User: How does a nanobody grip helices where oily and aromatic side chains lie among acidic ones? It has to cover the former without leaving the latter cut off from water and unpaired. The target is a four helix bundle protein from Bacteria candidate phyla.

Target: MRNPLGYKVLRTYQQGEEIYDLVKRFTSTHLHLMSDSRLIGHMDDSARSIPRNIAEGYGRNNTKQYYEFLGFSFGSLLELLEDSLELEKDIKGGRRKTKDDNGALKELSIIIKLCFGEKTMLTNQMDRIEKMVWEQGLMSQNQKLAKIMEENKRKNEQFDKWLKTIVRK

Starting nanobody: QVQLVETGGGLVQAGGSLRLSCATSGFTLRRSNTGWYRQAPGKERELVASIVITGKIIYADSVKGRFTISRDNAKNTISLEMNSLKPDDTAVYYCNIKNFSRGSSNNWGQGTQVTVSS

Co-folded model of the target and the binder:
Amino acid sequence: MRNPLGYKVLRTYQQGEEIYDLVKRFTSTHLHLMSDSRLIGHMDDSARSIPRNIAEGYGRNNTKQYYEFLGFSFGSLLELLEDSLELEKDIKGGRRKTKDDNGALKELSIIIKLCFGEKTMLTNQMDRIEKMVWEQGLMSQNQKLAKIMEENKRKNEQFDKWLKTIVRK
Amino acid sequence: QVQLVETGGGLVQAGGSLRLSCATSGFTLRRSNTGWYRQAPGKERELVASIVITGKIIYADSVKGRFTISRDNAKNTISLEMNSLKPDDTAVYYCNIKNFSRGSSNNWGQGTQVTVSS
């Protein structure tokens, strides 16, 4: 493997780490009711998964696996964004009160803005990797058939089908 | 409990149109790669059209301009509108969902037959 720590210079990783830090501070500061324990766990776990899946994918020798881990990072980002938008709506609508609604909304608006920026950057990164997978996948039809047959036997259809969605001529 | 049910297949004349629909339950479509594949007798299953998690739409070259994929997240449906059908489009068409929002899962429908007669 190349430099195993090279993912640290990726803007998507760095912003993912920033999002995670902000989410941890937000949930520990503004979500402290007993009924919030599941939401806290969901938001913290989703936020942590954004940079961790980027780092995990970067460490793979296989470009197809790298793209799959970016897909998991993107999915975690969408979960966090959905939770953050719903929470913002509930506070603004008066369905949820916090000890400091203005502070909570200010922090949440920063998190939401960073999530939208992260979404754009991850989309661009995934598009670039997809093109690399497509270009590398211009192997003979016989090679493609043999590889598809082997992958089907492994029961890991996600990997094989995800590749097919990207690599089709 | 997850479910994928394809409908809309059948026999159609060359040049005709069909609309395939995939009713889904137990999925969050916006956090998934979703698509249609087909398999003709004696051939490999091949991608027809996909909407990936980023929202990007991908078509096989053989169907570009003739087929349109769409996804309705509120109704949990994935659709394939097929126009200007050719005998070469004859195949079993499968709906597919790869979910990224929980432990990775890859799900296929049972398929619907599309037959295009000359």

Advisor: At the start, binder I53 and T54 cover target F74, binder F100 lies over target G71 and F72, and basic side chains meet the surrounding glutamates. Numbering is sequential along each chain. Every structure and outcome here is predicted by computer, with no lab measurement.

User: What does I58->R in CDR2 do?

Advisor: This mutant is expected to be a much stronger binder and becomes the running best. Isoleucine only rests against target E130, whereas arginine pairs with its charge and also reaches target W134, which probably explains the gain. The pose shifts too: binder T54 gains a hydrogen bond to target D127, while binder K98 loses its salt bridge to target E68.

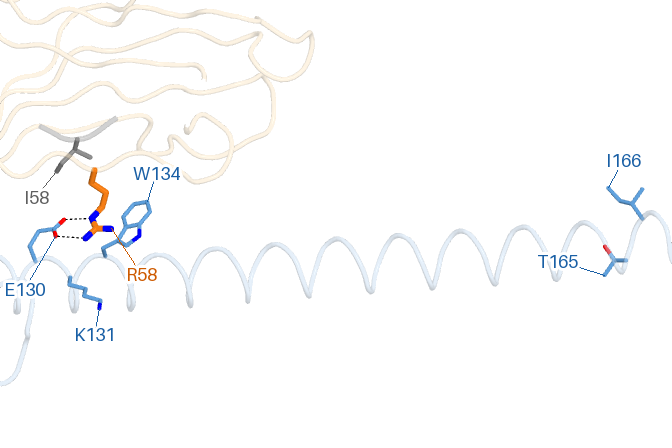
I58->R near target E130, K131 and W134, with the old side chain gray, the new one orange and target residues blue. Only one of the repeated predictions is pictured each time, with dashes for its possible hydrogen bonds; some don't hold up in repeat predictions, and the text doesn't count them.

User: What about T54->S with S104->A?

Advisor: The modelled interface deteriorates sharply. In CDR2, serine lacks threonine's methyl group and loses target M126 and the hydrogen bond to target D127. In CDR3, alanine still touches target F72, so position 54 is the likelier cause, though the pair cannot prove it.

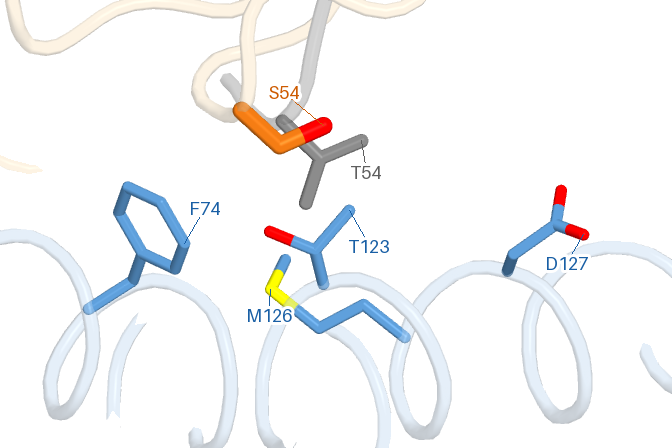
T54->S beside target F74, T123, M126 and D127.

User: And T34->M, I57->L and R58->I together?

Advisor: They are expected to hurt badly. The mutant cannot be placed reliably, so its contacts are unknown. Binder T34 and I57 have no stable target partners in the running best, while R58 holds target E130 and W134, but any of the swaps could contribute.

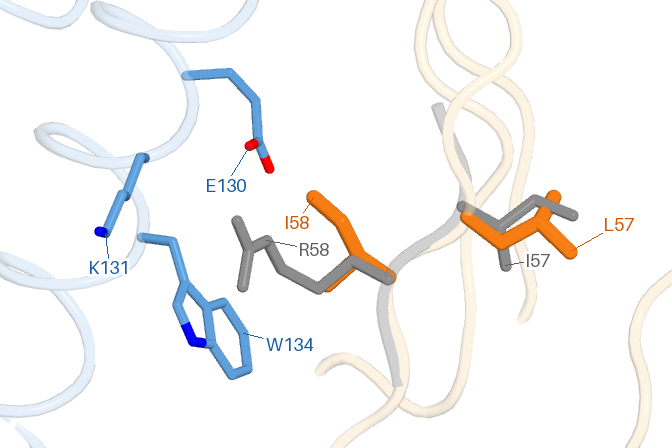
R58->I and I57->L laid onto the earlier pose, near target E130, K131 and W134.

User: How do I53->T, F100->R and S101->D fare?

Advisor: A much weaker binder is expected, in a shifted pose. Binder residue 53 leaves target F74 and L78 to hydrogen-bond with the target G71 backbone. The new arginine turns toward target N53 and E56, and the aspartate finds no steady partner. The added polar contacts apparently cannot replace the lost hydrophobic fit.

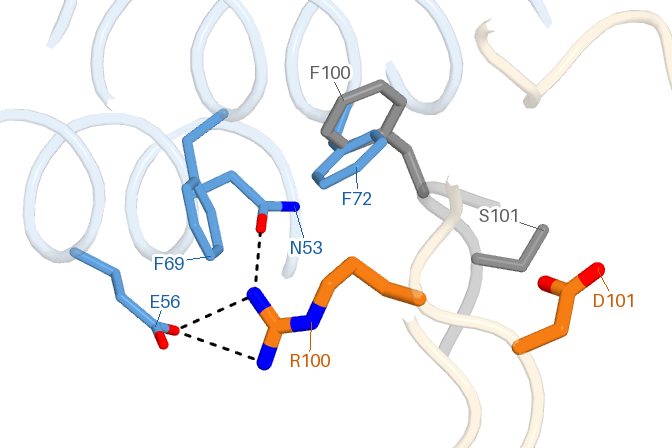
F100->R and S101->D near target N53, E56, F69 and F72, with the old binder laid onto the new pose.

User: What happens with T54->L alone?

Advisor: The modelled interface deteriorates greatly. Leucine still meets target F74, T123 and M126, but has no hydroxyl for target D127. Binder R31 and I53 also come off target L78, suggesting that the extra bulk disturbs nearby packing.

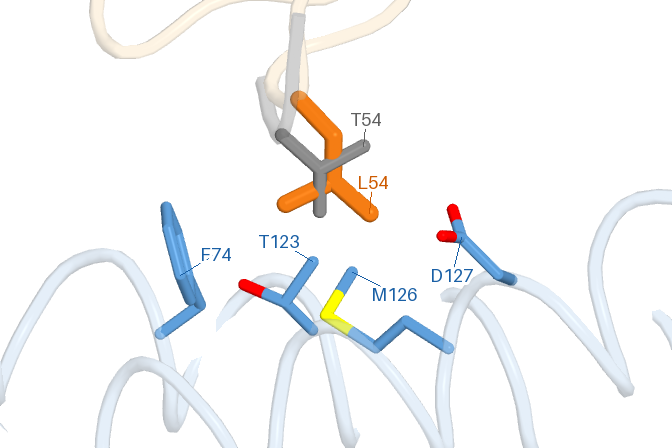
T54->L among target F74, T123, M126 and D127.

User: What of R31->L, V52->T and K98->R?

Advisor: The modelled interface improves, and all three join the running best. In CDR1, leucine gives up a salt bridge to target E82 but lies along target G75, L78 and E79. Binder R98 pairs with target E68, where lysine has no steady contact, and residue 52 grazes target Y67 either way. Both packing and charge pairing plausibly contribute.

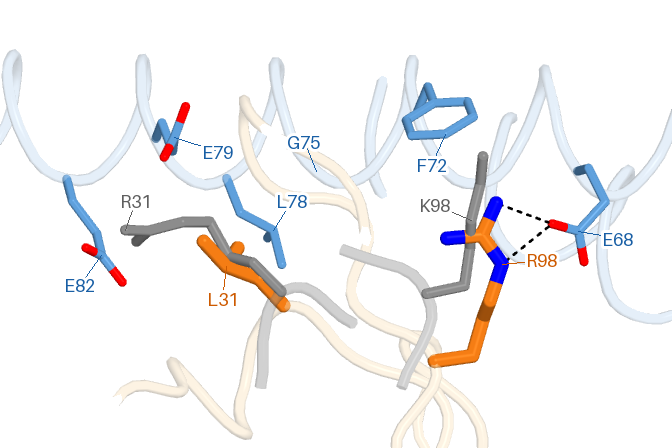
R31->L and K98->R with target E68, G75, L78, E79 and E82.

User: And T54->W?

Advisor: It is expected to hurt. Tryptophan spreads onto target D127 and E130 but loses the hydrogen bond to D127, and binder K56 ends up near the like charge of target K131. Wider coverage seems a poor substitute for threonine's compact, partly polar fit.

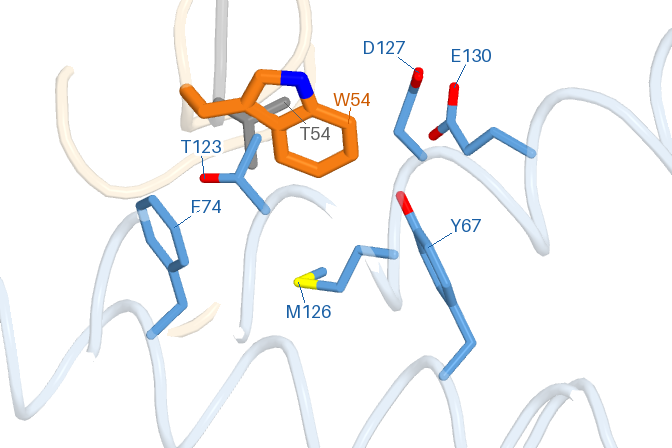
T54->W near target F74, M126, D127 and E130.

User: How about L31->I, R58->I and R98->Y?

Advisor: This mutant is expected to be a far weaker binder. The salt bridges to target E130 and E68 both go, although tyrosine hydrogen-bonds to E68. Binder I31 keeps only target G75, and binder I53 also slips off target L78, so the cost may be spread across charge and shape.

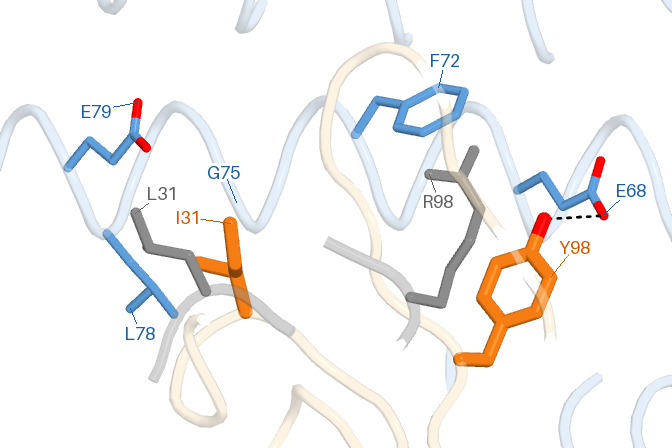
L31->I and R98->Y with target E68, F72, G75, L78 and E79.

User: What do R98->D and S104->T do?

Advisor: The modelled interface deteriorates. Neither new residue holds a steady contact, so their links to target E68 and F72 disappear. Aspartate is short and shares the glutamate's charge, probably making it a poor partner.

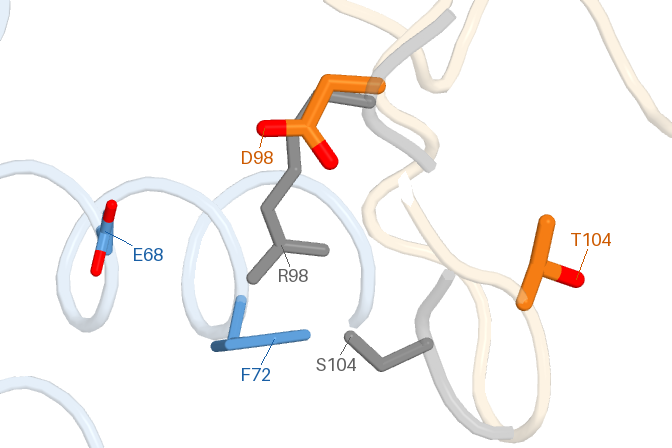
R98->D and S104->T beside target E68 and F72.

User: And N33->I, R58->D and F100->W?

Advisor: Together they are expected to hurt greatly, and no dependable pose emerges. The swaps remove the amide that bonds to target Y67, put an acid where target E130 meets a base, and enlarge the ring over target G71. Each is a plausible cause, but none is isolated.

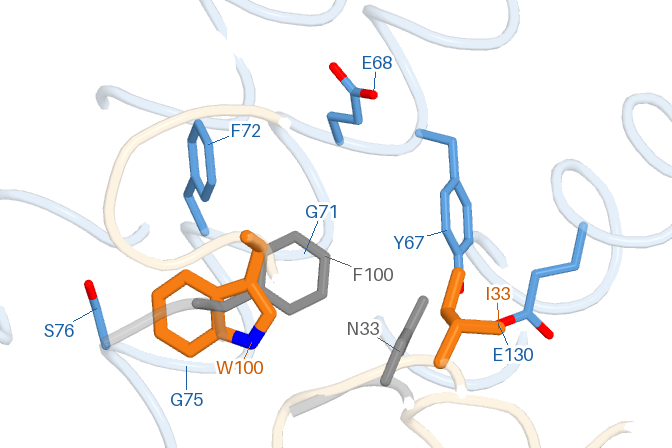
F100->W and N33->I with target Y67, E68, G71 and F72.

User: What about N33->K by itself?

Advisor: Expect a much weaker binder. The CDR1 asparagine hydrogen-bonds to target Y67, while lysine finds no lasting partner, and binder I53 loses target L78. Even on an acidic surface, this spot seems to prefer a short, neutral amide.

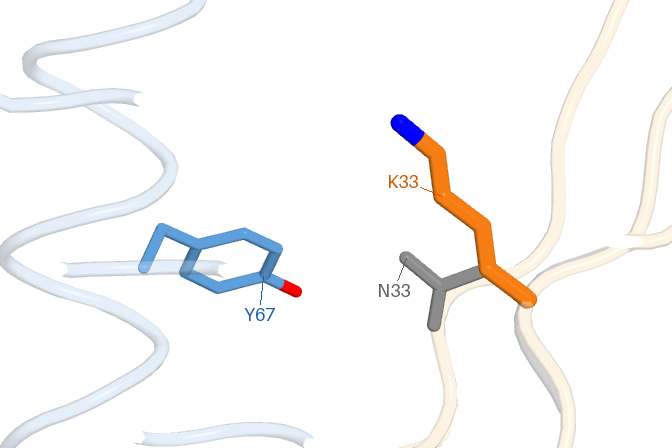
N33->K next to target Y67.

User: How do T52->V, R58->I and S104->G turn out?

Advisor: The modelled interface holds about level, and the running best stays. All three new residues touch the target only lightly. Binder residue 58 loses its salt bridge to target E130, but binder K56 takes it up, which may compensate. Binder T54 also loses its hydrogen bond to target D127, so that bond alone may not explain threonine's value.

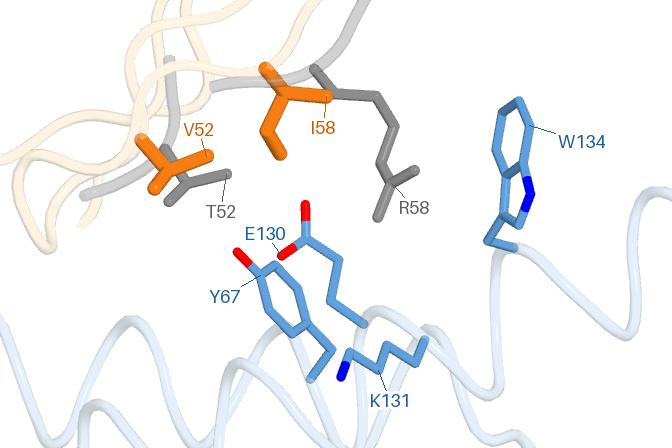
R58->I and T52->V near target Y67, E130, K131 and W134.

User: And S101->K with S104->G?

Advisor: The pair is expected to help and enters the running best. Lysine, like the serine before it, only brushes target F72 and E79, and glycine eases off F72, so their own contacts explain little. The benefit may be indirect: binder R98 settles against target E68 and F72, and binder R58 against target E130, though binder L31 leaves target G75.

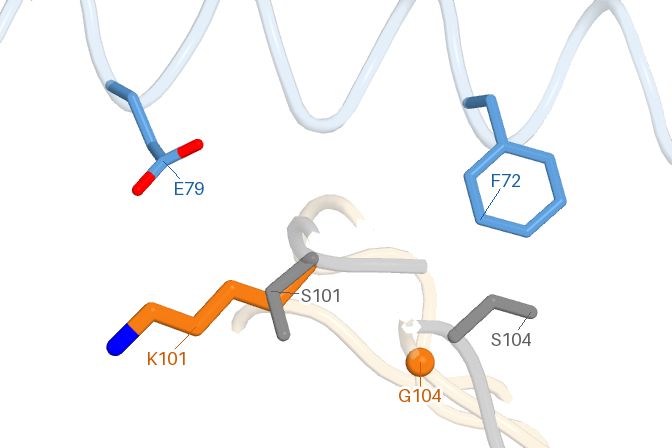
S101->K and S104->G beside target F72 and E79.

User: What does F100->I do?

Advisor: The modelled interface deteriorates steeply. Isoleucine keeps target G71 and F72 but misses E68, and binder N33 loses its bond to target Y67. Glycine leaves an open patch on a helix, which a flat ring probably fills better than a branched chain.

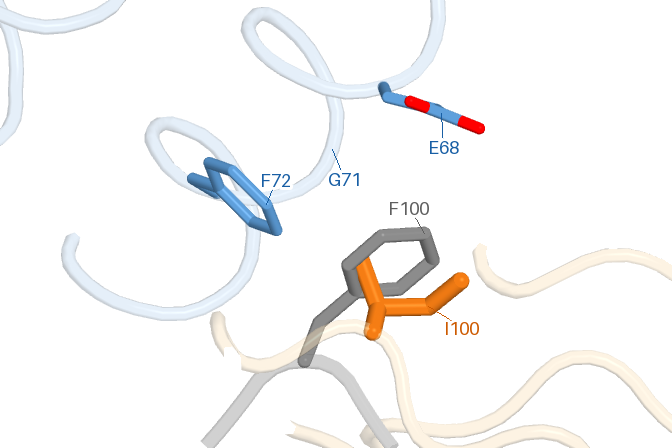
F100->I over target E68, G71 and F72.

User: And F100->T?

Advisor: It too is expected to be a far weaker binder. Threonine only skims target G71, F72 and G75, and the bond to target Y67 goes again. Binder K101 and R102 gain salt bridges to target E79 and E56, apparently too little to replace the ring.

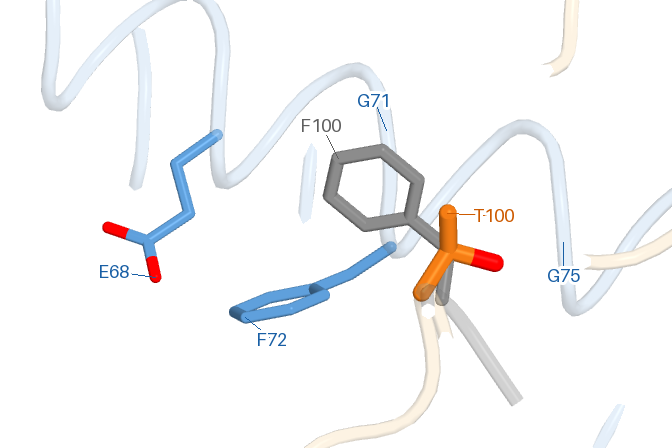
F100->T over target E68, G71, F72 and G75.

User: What about T52->V, R98->Y and G104->S?

Advisor: These are expected to hurt. Tyrosine touches target E68 without pairing its charge and loses target F72. Valine still grazes target Y67, serine has no steady contact, and as the pose shifts binder I53 leaves target L78. The missing arginine is a likely contributor.

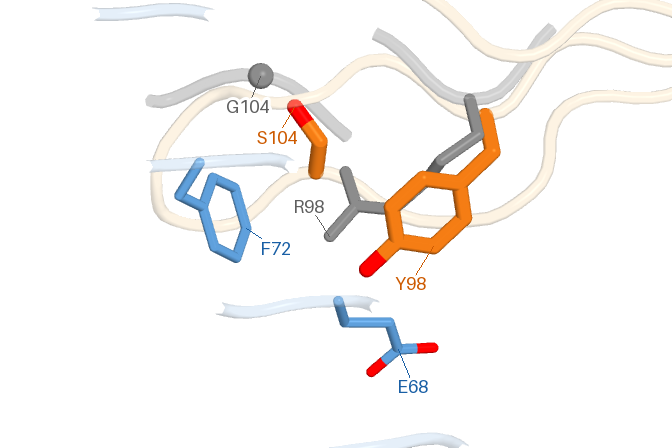
R98->Y and G104->S near target E68 and F72.

User: Which design comes out best overall?

Advisor: The one carrying R31->L, V52->T, I58->R, K98->R, S101->K and S104->G. Its interface is confidently modelled, and it is expected to be a much stronger binder than the start.

Final nanobody: QVQLVETGGGLVQAGGSLRLSCATSGFTLRLSNTGWYRQAPGKERELVASITITGKIRYADSVKGRFTISRDNAKNTISLEMNSLKPDDTAVYYCNIRNFKRGGSNNWGQGTQVTVSS

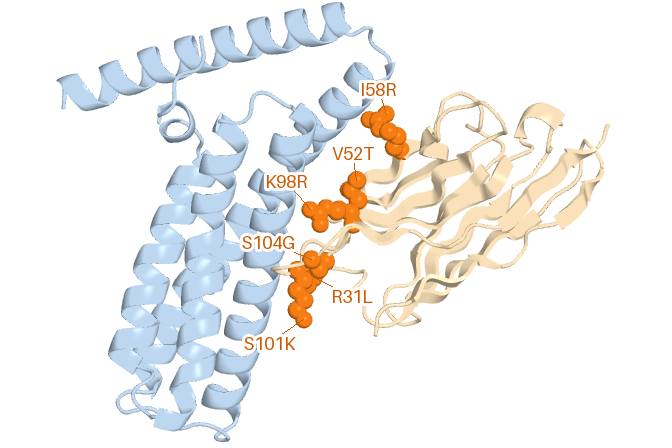
The whole final complex, with the target pale blue, the binder pale orange and side chains that differ from the start as orange spheres.

User: So what does this target want from a binder?

Advisor: The predictions favor a close-fitting hydrophobic centre: binder F100 over target G71 and F72, binder I53 and L31 on target L78, and a compact threonine at 54 between target F74, M126 and D127. Binder N33 supplies a short amide for target Y67, and framework L47 meets target W134.

Around that centre they favor long, basic side chains, with binder R58 at target E130, binder R98 at target E68, and binder R30 and R102 at target E82 and D45. Of these, only R58 has a single swap behind it, and binder K56 may be able to stand in for it.

They argue against shrinking F100, resizing T54, putting lysine at 33, facing glutamates with acids, and trading central packing for extra salt bridges.